# Binding a strand edge of the Der KH-like domain

The target was the KH-like domain of *Campylobacter lari* Der, a GTPase involved in ribosome assembly. The site comprised an exposed β-strand, the loop preceding it and a neighbouring helical surface.

Target sequence: QKIPTAKLNALVEEATRAHPLPHDYGKLVKIYYAVQYDLAPPKIALIMNRPKALHFSYKRYLQNQIRKQFNFEGVPLIIVSRKKG

Starting minibinder, 71 residues: GEIIRYDEDGNIKEIERKYKDFSYMINYDKNGKIKGYEANDYEELALTQFYTLKAMKKYLKENFDFDLKDQ

Folding the sequences together gives this model.
């Protein structure tokens, strides 16, 4: 299943509003946008300024939010962080 | 290394085992039943969820040449 990019980004924006990203030693950590780049298994890239600063527990939080809105029952879900550029 | 995380009632919620290039996690429900598996890739900055141990074992072997022994 492919998540439409607009719906994916709306979900990520709502999720980060509800549970704000922590700062990395005083520096802003920001997700610019998200994109699904593979289908089987689904792989989602978070395009960020500081991808190494995102702890896996936040990726788990986003995976859980995605599974609440989209049916991926029984399907592995991968979230990666990538630097913009 | 190994980290054991507990819920508020003192039940094991998650076991994480850390290696040089990755960690894997086993997640438990309140009854002590395994509800899922995860692998965290330090280089690719990827978290992968698995529903079965077999799937995680295959992934770890393919991506890290790591032989996970199930007991």
């Amino acid at each position: 299943q492919k998540i439409p990019t607009a719906k994916l980004n709306a979900l990520v924006e709502e999720a980060t509003r509800a549970h704000p990203l922590p700062h990395d030693y005083g520096k802003l950590v920001k997700i610019y946008y998200a994109v699904q780049y593979d289908l089987a298994p689904p792989k989602i890239a978070l395009i960020m300024n500081r991808p190494k600063a995102l702890h896996f527990s936040y990726k788990r939080y986003l995976q859980n939010q995605i599974r609440k809105q989209f049916n991926f029952e029984g399907v592995p879900l991968i979230i990666v962080s990538r630097k913009k550029g | 290394g190994e980290i054991i995380r507990y819920d508020e009632d003192g039940n094991i919620k998650e076991i994480e085992r850390k290696y040089k290039d990755f960690s894997y996690m086993i997640n438990y429900d309140k009854n002590g039943k395994i509800k899922g598996y995860e692998a965290n890739d330090y280089e690719e900055l990827a978290l992968t969820q698995f529903y079965t141990l077999k799937a995680m074992k295959k992934y770890l072997k393919e991506n890290f040449d790591f032989d996970l022994k199930d007991q």

All structures and binding effects described here were computed, and none was measured.

The binder's fifth strand paired with the target strand, its Leu45, Leu47 and Gln49 forming backbone hydrogen bonds with target Ser81, Ile79 and Leu77, respectively. Adjacent binder strands faced target Phe56 and Arg60. Each round introduced substitutions into the working design, the best so far, and was judged against it.

## The pairing strand and its adjoining loop

Round 1 tested L47W+Y51N. Binder Leu47 lay against target Phe56, Lys59, Arg60 and Gln63, while binder Tyr51 touched target Arg67, Gly74 and Val75. The pair was predicted to be neutral and was not retained. Tryptophan kept the leucine's packing partners and added target Ile79, but asparagine made no lasting contact, and some packing on target Phe56 and Val80 was lost elsewhere. Gains and losses may have cancelled.

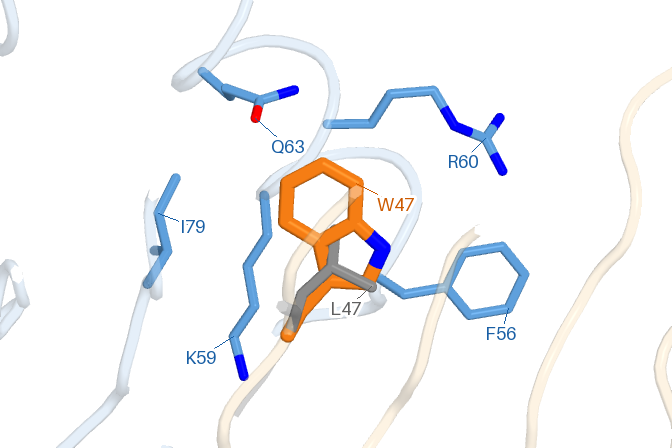
L47W beside target Phe56, Lys59, Arg60, Gln63 and Ile79, with the old side chain gray, the new one orange and target residues blue. Here and below, any dashes link polar atoms that lie close in one sampled model; the text counts only contacts that most of the models share.

In round 2, L45I+L47G replaced both Leu47 and binder Leu45, which rested on target Pro51 and Lys52. Predicted affinity fell sharply, and the starting design stayed. The variant could not be placed reliably on the target, so its contacts are unknown. Glycine lacks a side chain and favors strands poorly, making it a plausible cause, although isoleucine may have contributed.

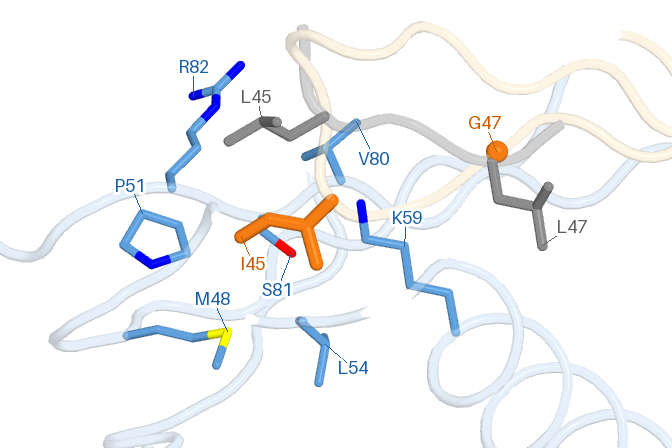
L45I+L47G superimposed on the earlier design's pose, near target Pro51, Lys59, Val80 and Ser81.

Round 3, N27Y+L45H, altered Leu45 again, together with binder Asn27, which grazed target Arg60. The variant was predicted to bind more weakly and was discarded. Tyrosine found no stable partner. Histidine preserved the backbone bonds and the contact with target Lys52 but lost target Pro51, whose nonpolar ring probably suits leucine better.

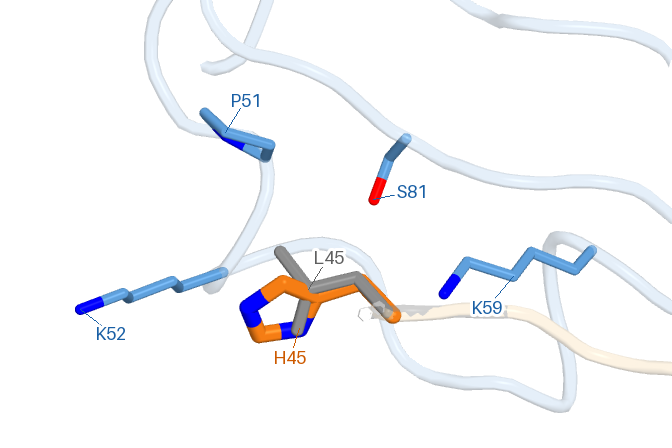
L45H with target Pro51, Lys52, Lys59 and Ser81.

Round 4 introduced N27L+Y51P, replacing the binder asparagine near target Arg60 and the tyrosine that hydrogen-bonded to target Arg67 and Gly74. The modelled interface improved greatly, and this became the working design. Binder Leu27 now leaned on target Arg60, binder Pro51 met target Gly74 and Pro76, and binder Gln49 gained a hydrogen bond to target Asn64. Leucine can cover the hydrocarbon portion of an arginine, and proline may have stiffened the binder loop, but their contributions were not separated.

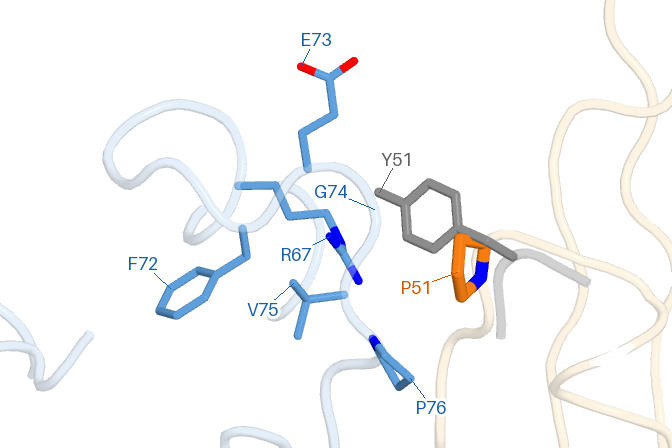
Y51P beside target Arg67 and the target loop from Phe72 to Pro76.

## Polar contacts along the strand edge

Round 5 examined N40L+E44I. Binder Asn40 touched target Phe56, and binder Glu44 made a salt bridge and a backbone hydrogen bond to target Arg82. The substitutions were predicted to be deleterious and were dropped. Leucine still reached Phe56, but isoleucine only brushed target Val80 and Ser81. Binder Glu16 also left Phe56, and binder Gln49 lost its hydrogen bond to target Gln63. Losing the hold on Arg82 probably contributed.

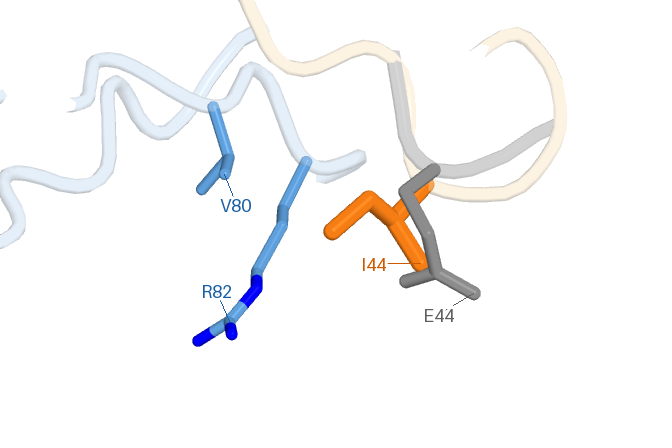
E44I with target Val80 and Arg82.

In round 6, E14Q+Q49V changed binder Glu14, salt-bridged to target Arg60, and binder Gln49, hydrogen-bonded to target Gln63, Asn64 and Arg67. Predicted affinity fell, so neither was kept. Gln14 offered Arg60 a hydrogen bond in place of the charge pair. Val49 maintained strand pairing and made a backbone bond to Arg67, but its side chain cannot hydrogen-bond, a likely disadvantage on this polar patch.

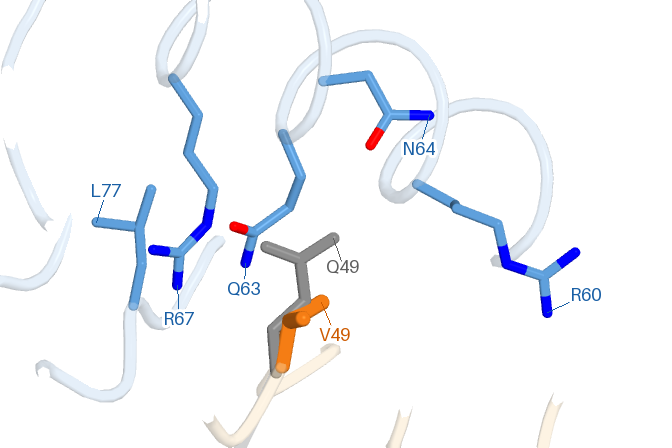
Q49V among target Arg60, Gln63, Asn64, Arg67 and Leu77.

Round 7 applied E44W+L45D to the binder's partners for target Arg82 and for target Pro51 and Lys52. The modelled interface deteriorated severely, and the variant was set aside. Tryptophan lay against Arg82 without the salt bridge, while aspartate formed a new one with Lys52 but left Pro51. The new charge pair apparently could not repay the combined losses.

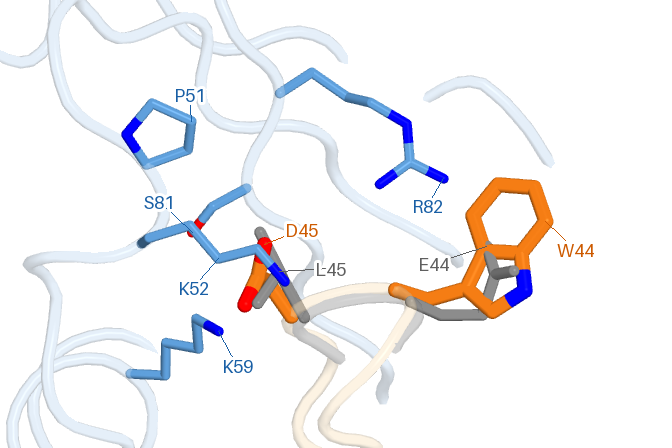
E44W+L45D with target Pro51, Lys52, Lys59, Ser81 and Arg82.

## The helical face and the strand beside it

Round 8, L27N+N40D, concerned the binder leucine on target Arg60 and the asparagine on target Phe56. Weaker binding was predicted, leaving the working design unchanged. Aspartate maintained the Phe56 contact, whereas the restored Asn27 scarcely reached Arg60, suggesting that the leucine's packing mattered.

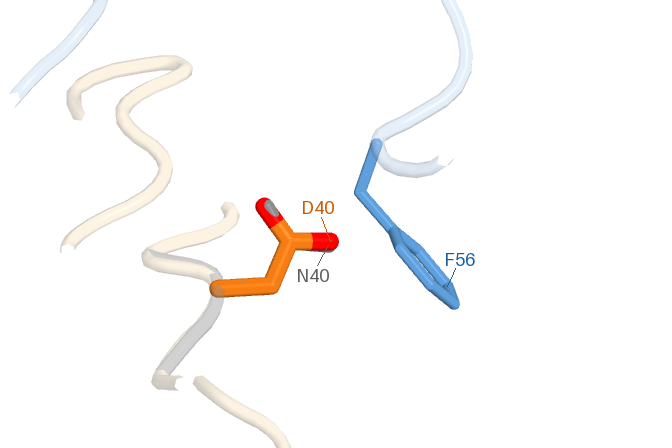
N40D beside target Phe56.

Round 9 brought M25F+E38D. Binder Met25 contacted target Phe56, and binder Glu38 both lay against target Arg60 and formed a salt bridge with it. Predicted affinity rose, and both substitutions were carried forward. Phe25 stayed on Phe56, and Asp38 kept only the salt bridge. Binder Glu16 and Asn40 lost their packing on Phe56, and binder Gln49 its hydrogen bond to target Gln63. Pairing aromatic rings may have helped, but the contacts alone do not explain the gain.

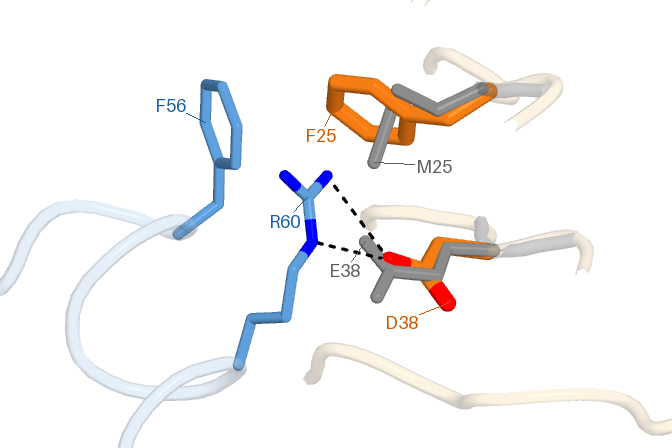
M25F+E38D facing target Phe56 and Arg60.

In round 10, L45G+A46V replaced the binder leucine on target Pro51 and Lys52 and the alanine on target Val80. This combination was predicted to be strongly deleterious and was rejected. No dependable binding arrangement emerged. Removing the leucine may have loosened this end of the strand, though valine could share responsibility.

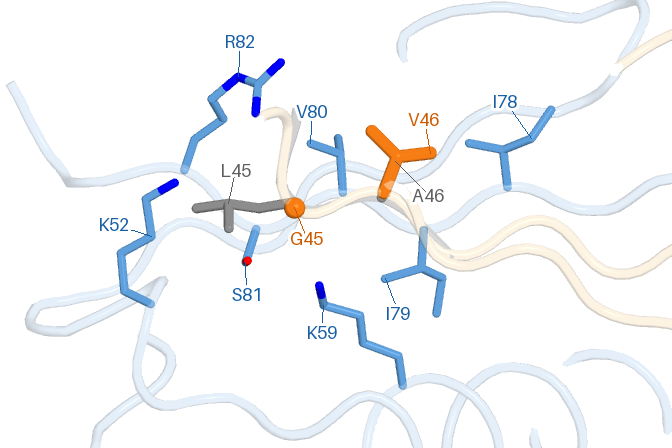
L45G+A46V near target Lys52, Lys59 and the target strand from Ile78 to Arg82.

Round 11 tested E14Q+L47M, at the binder glutamate paired with target Arg60 and the leucine against target Phe56, Lys59 and Arg60. Predicted affinity was essentially unchanged, and the working design stood. Glutamine again hydrogen-bonded to Arg60, and methionine, similarly sized and nonpolar, reproduced the leucine's contacts. This points to Q49V as the larger liability in round 6, unless methionine masked a cost here.

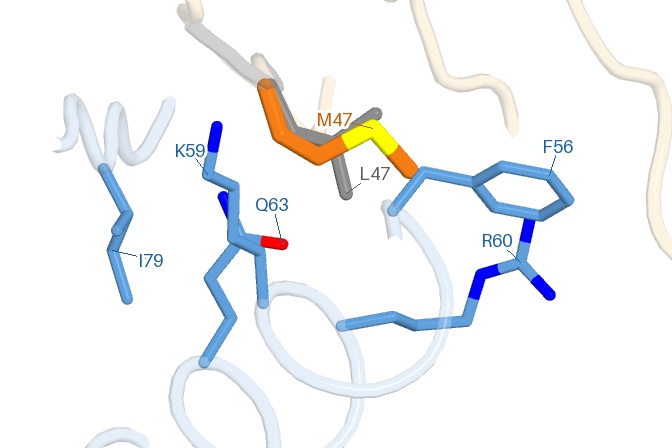
L47M among target Phe56, Lys59, Arg60, Gln63 and Ile79.

Round 12, A46G+L47A, shortened that same leucine and the binder alanine on target Val80. The modelled interface deteriorated, and both original residues stayed. Gly46 only skimmed the target, and Ala47 no longer reached target Arg60, although binder Asn40 regained target Phe56. Backbone pairing survived, so reduced side-chain packing or a more flexible strand was the likely cost.

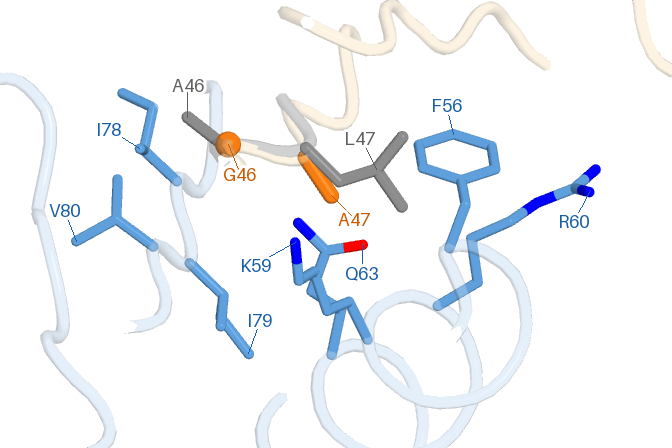
A46G+L47A with target Phe56, Lys59, Arg60, Ile79 and Val80.

## The target loop and neighbouring contacts

Round 13 combined N40D+A55Q+D70E. Binder Asn40 was marginally in contact with target Phe56, while binder Ala55, in a helix, and Asp70, in a loop, had no consistent partners. The variant was predicted to bind more tightly and became the working design. Gln55 hydrogen-bonded to the backbone of target Gly74 and rested on target Pro76, whereas Asp40 and Glu70 gained nothing. Glutamine's longer, polar side chain is the simplest explanation, though it was not tested alone.

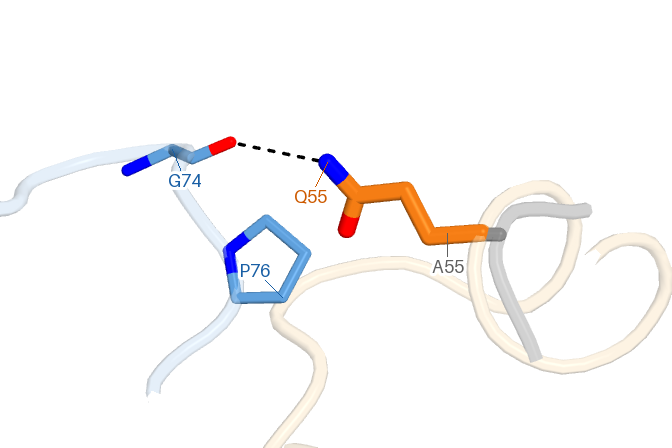
A55Q beside target Gly74 and Pro76.

In round 14, L45G+T48V exchanged the binder leucine on target Pro51 and Lys52 and the threonine on target Ile78. Predicted affinity fell, and the pair was not adopted. Valine still touched Ile78. Glycine retained the backbone bonds but none of the packing, again suggesting that the leucine supplied more than strand pairing.

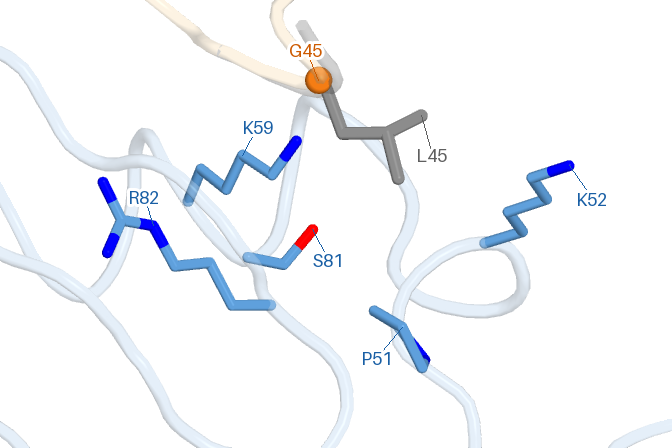
L45G with target Pro51, Lys52, Lys59, Ser81 and Arg82.

Round 15, D38E+A46V, enlarged the binder aspartate paired with target Arg60 and the alanine on target Val80. The change was predicted to be deleterious and was discarded. Valine kept the Val80 contact. Glutamate kept the salt bridge and again lay along Arg60, but binder Leu27 lost its packing there. The longer acid may have competed with leucine for the arginine, although a cost from valine cannot be excluded.

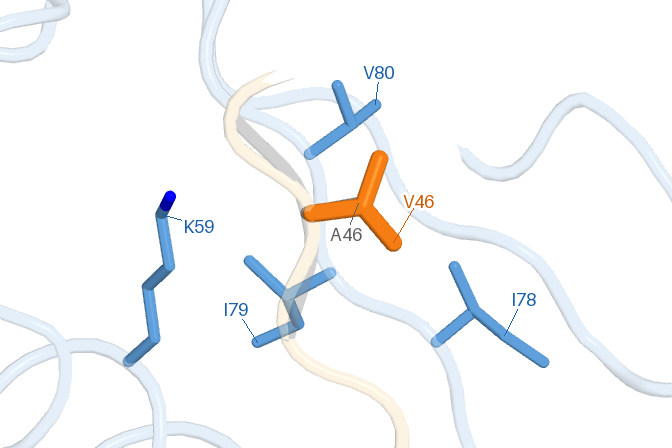
A46V near target Lys59, Ile78, Ile79 and Val80.

Round 16 introduced L27N+P51D+E70D. Binder Leu27 covered target Arg60, binder Pro51 sat against target Gly74, Val75 and Pro76, and binder Glu70 had no regular contact. The variant was predicted to bind more weakly and was not kept. Asn27 hardly touched Arg60, Asp51 hydrogen-bonded to Gly74 but lost Val75 and Pro76, and Asp70 remained unengaged. Lost nonpolar packing probably outweighed the added hydrogen bond.

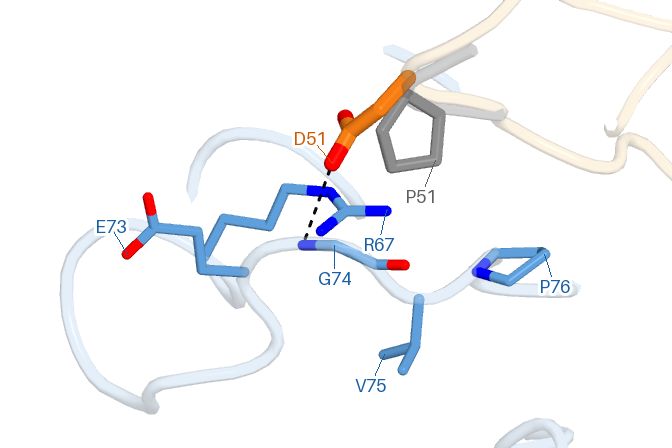
P51D with target Arg67, Glu73, Gly74, Val75 and Pro76.

## The interface as a whole

The best design came from round 13 and carried M25F+N27L+E38D+N40D+Y51P+A55Q+D70E. Its interface was modelled with confidence, and it was predicted to bind much more tightly than the start.

Final sequence: GEIIRYDEDGNIKEIERKYKDFSYFILYDKNGKIKGYDADDYEELALTQFPTLKQMKKYLKENFDFDLKEQ

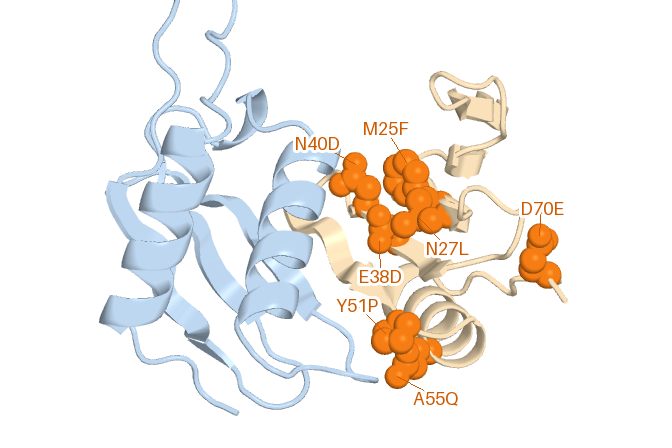
The final complex, with the target pale blue, the binder pale orange and side chains that differ from the start shown as orange spheres.

The predictions favor a binder strand paired with target Leu77 to Ser81. On that strand, they favor leucine at 45, a large nonpolar residue at 47 and glutamine at 49 for the polar patch around target Asn64 and Arg67. Methionine and tryptophan appeared tolerable at 47, while no variant replacing binder Ala46 helped.

Around the strand, the favored binder residues were an aromatic at 25 for target Phe56, leucine at 27 and a short acid at 38 for target Arg60, and glutamate at 44 for target Arg82. Binder Pro51 and Gln55 suited the target loop from Gly74 to Pro76.

Because substitutions came in groups, these individual preferences remain inferences. Together, the predictions argue against glycine in the pairing strand, small residues at binder position 47, polar replacements for the leucines at 27 and 45, and giving up nonpolar packing merely to add a salt bridge or hydrogen bond.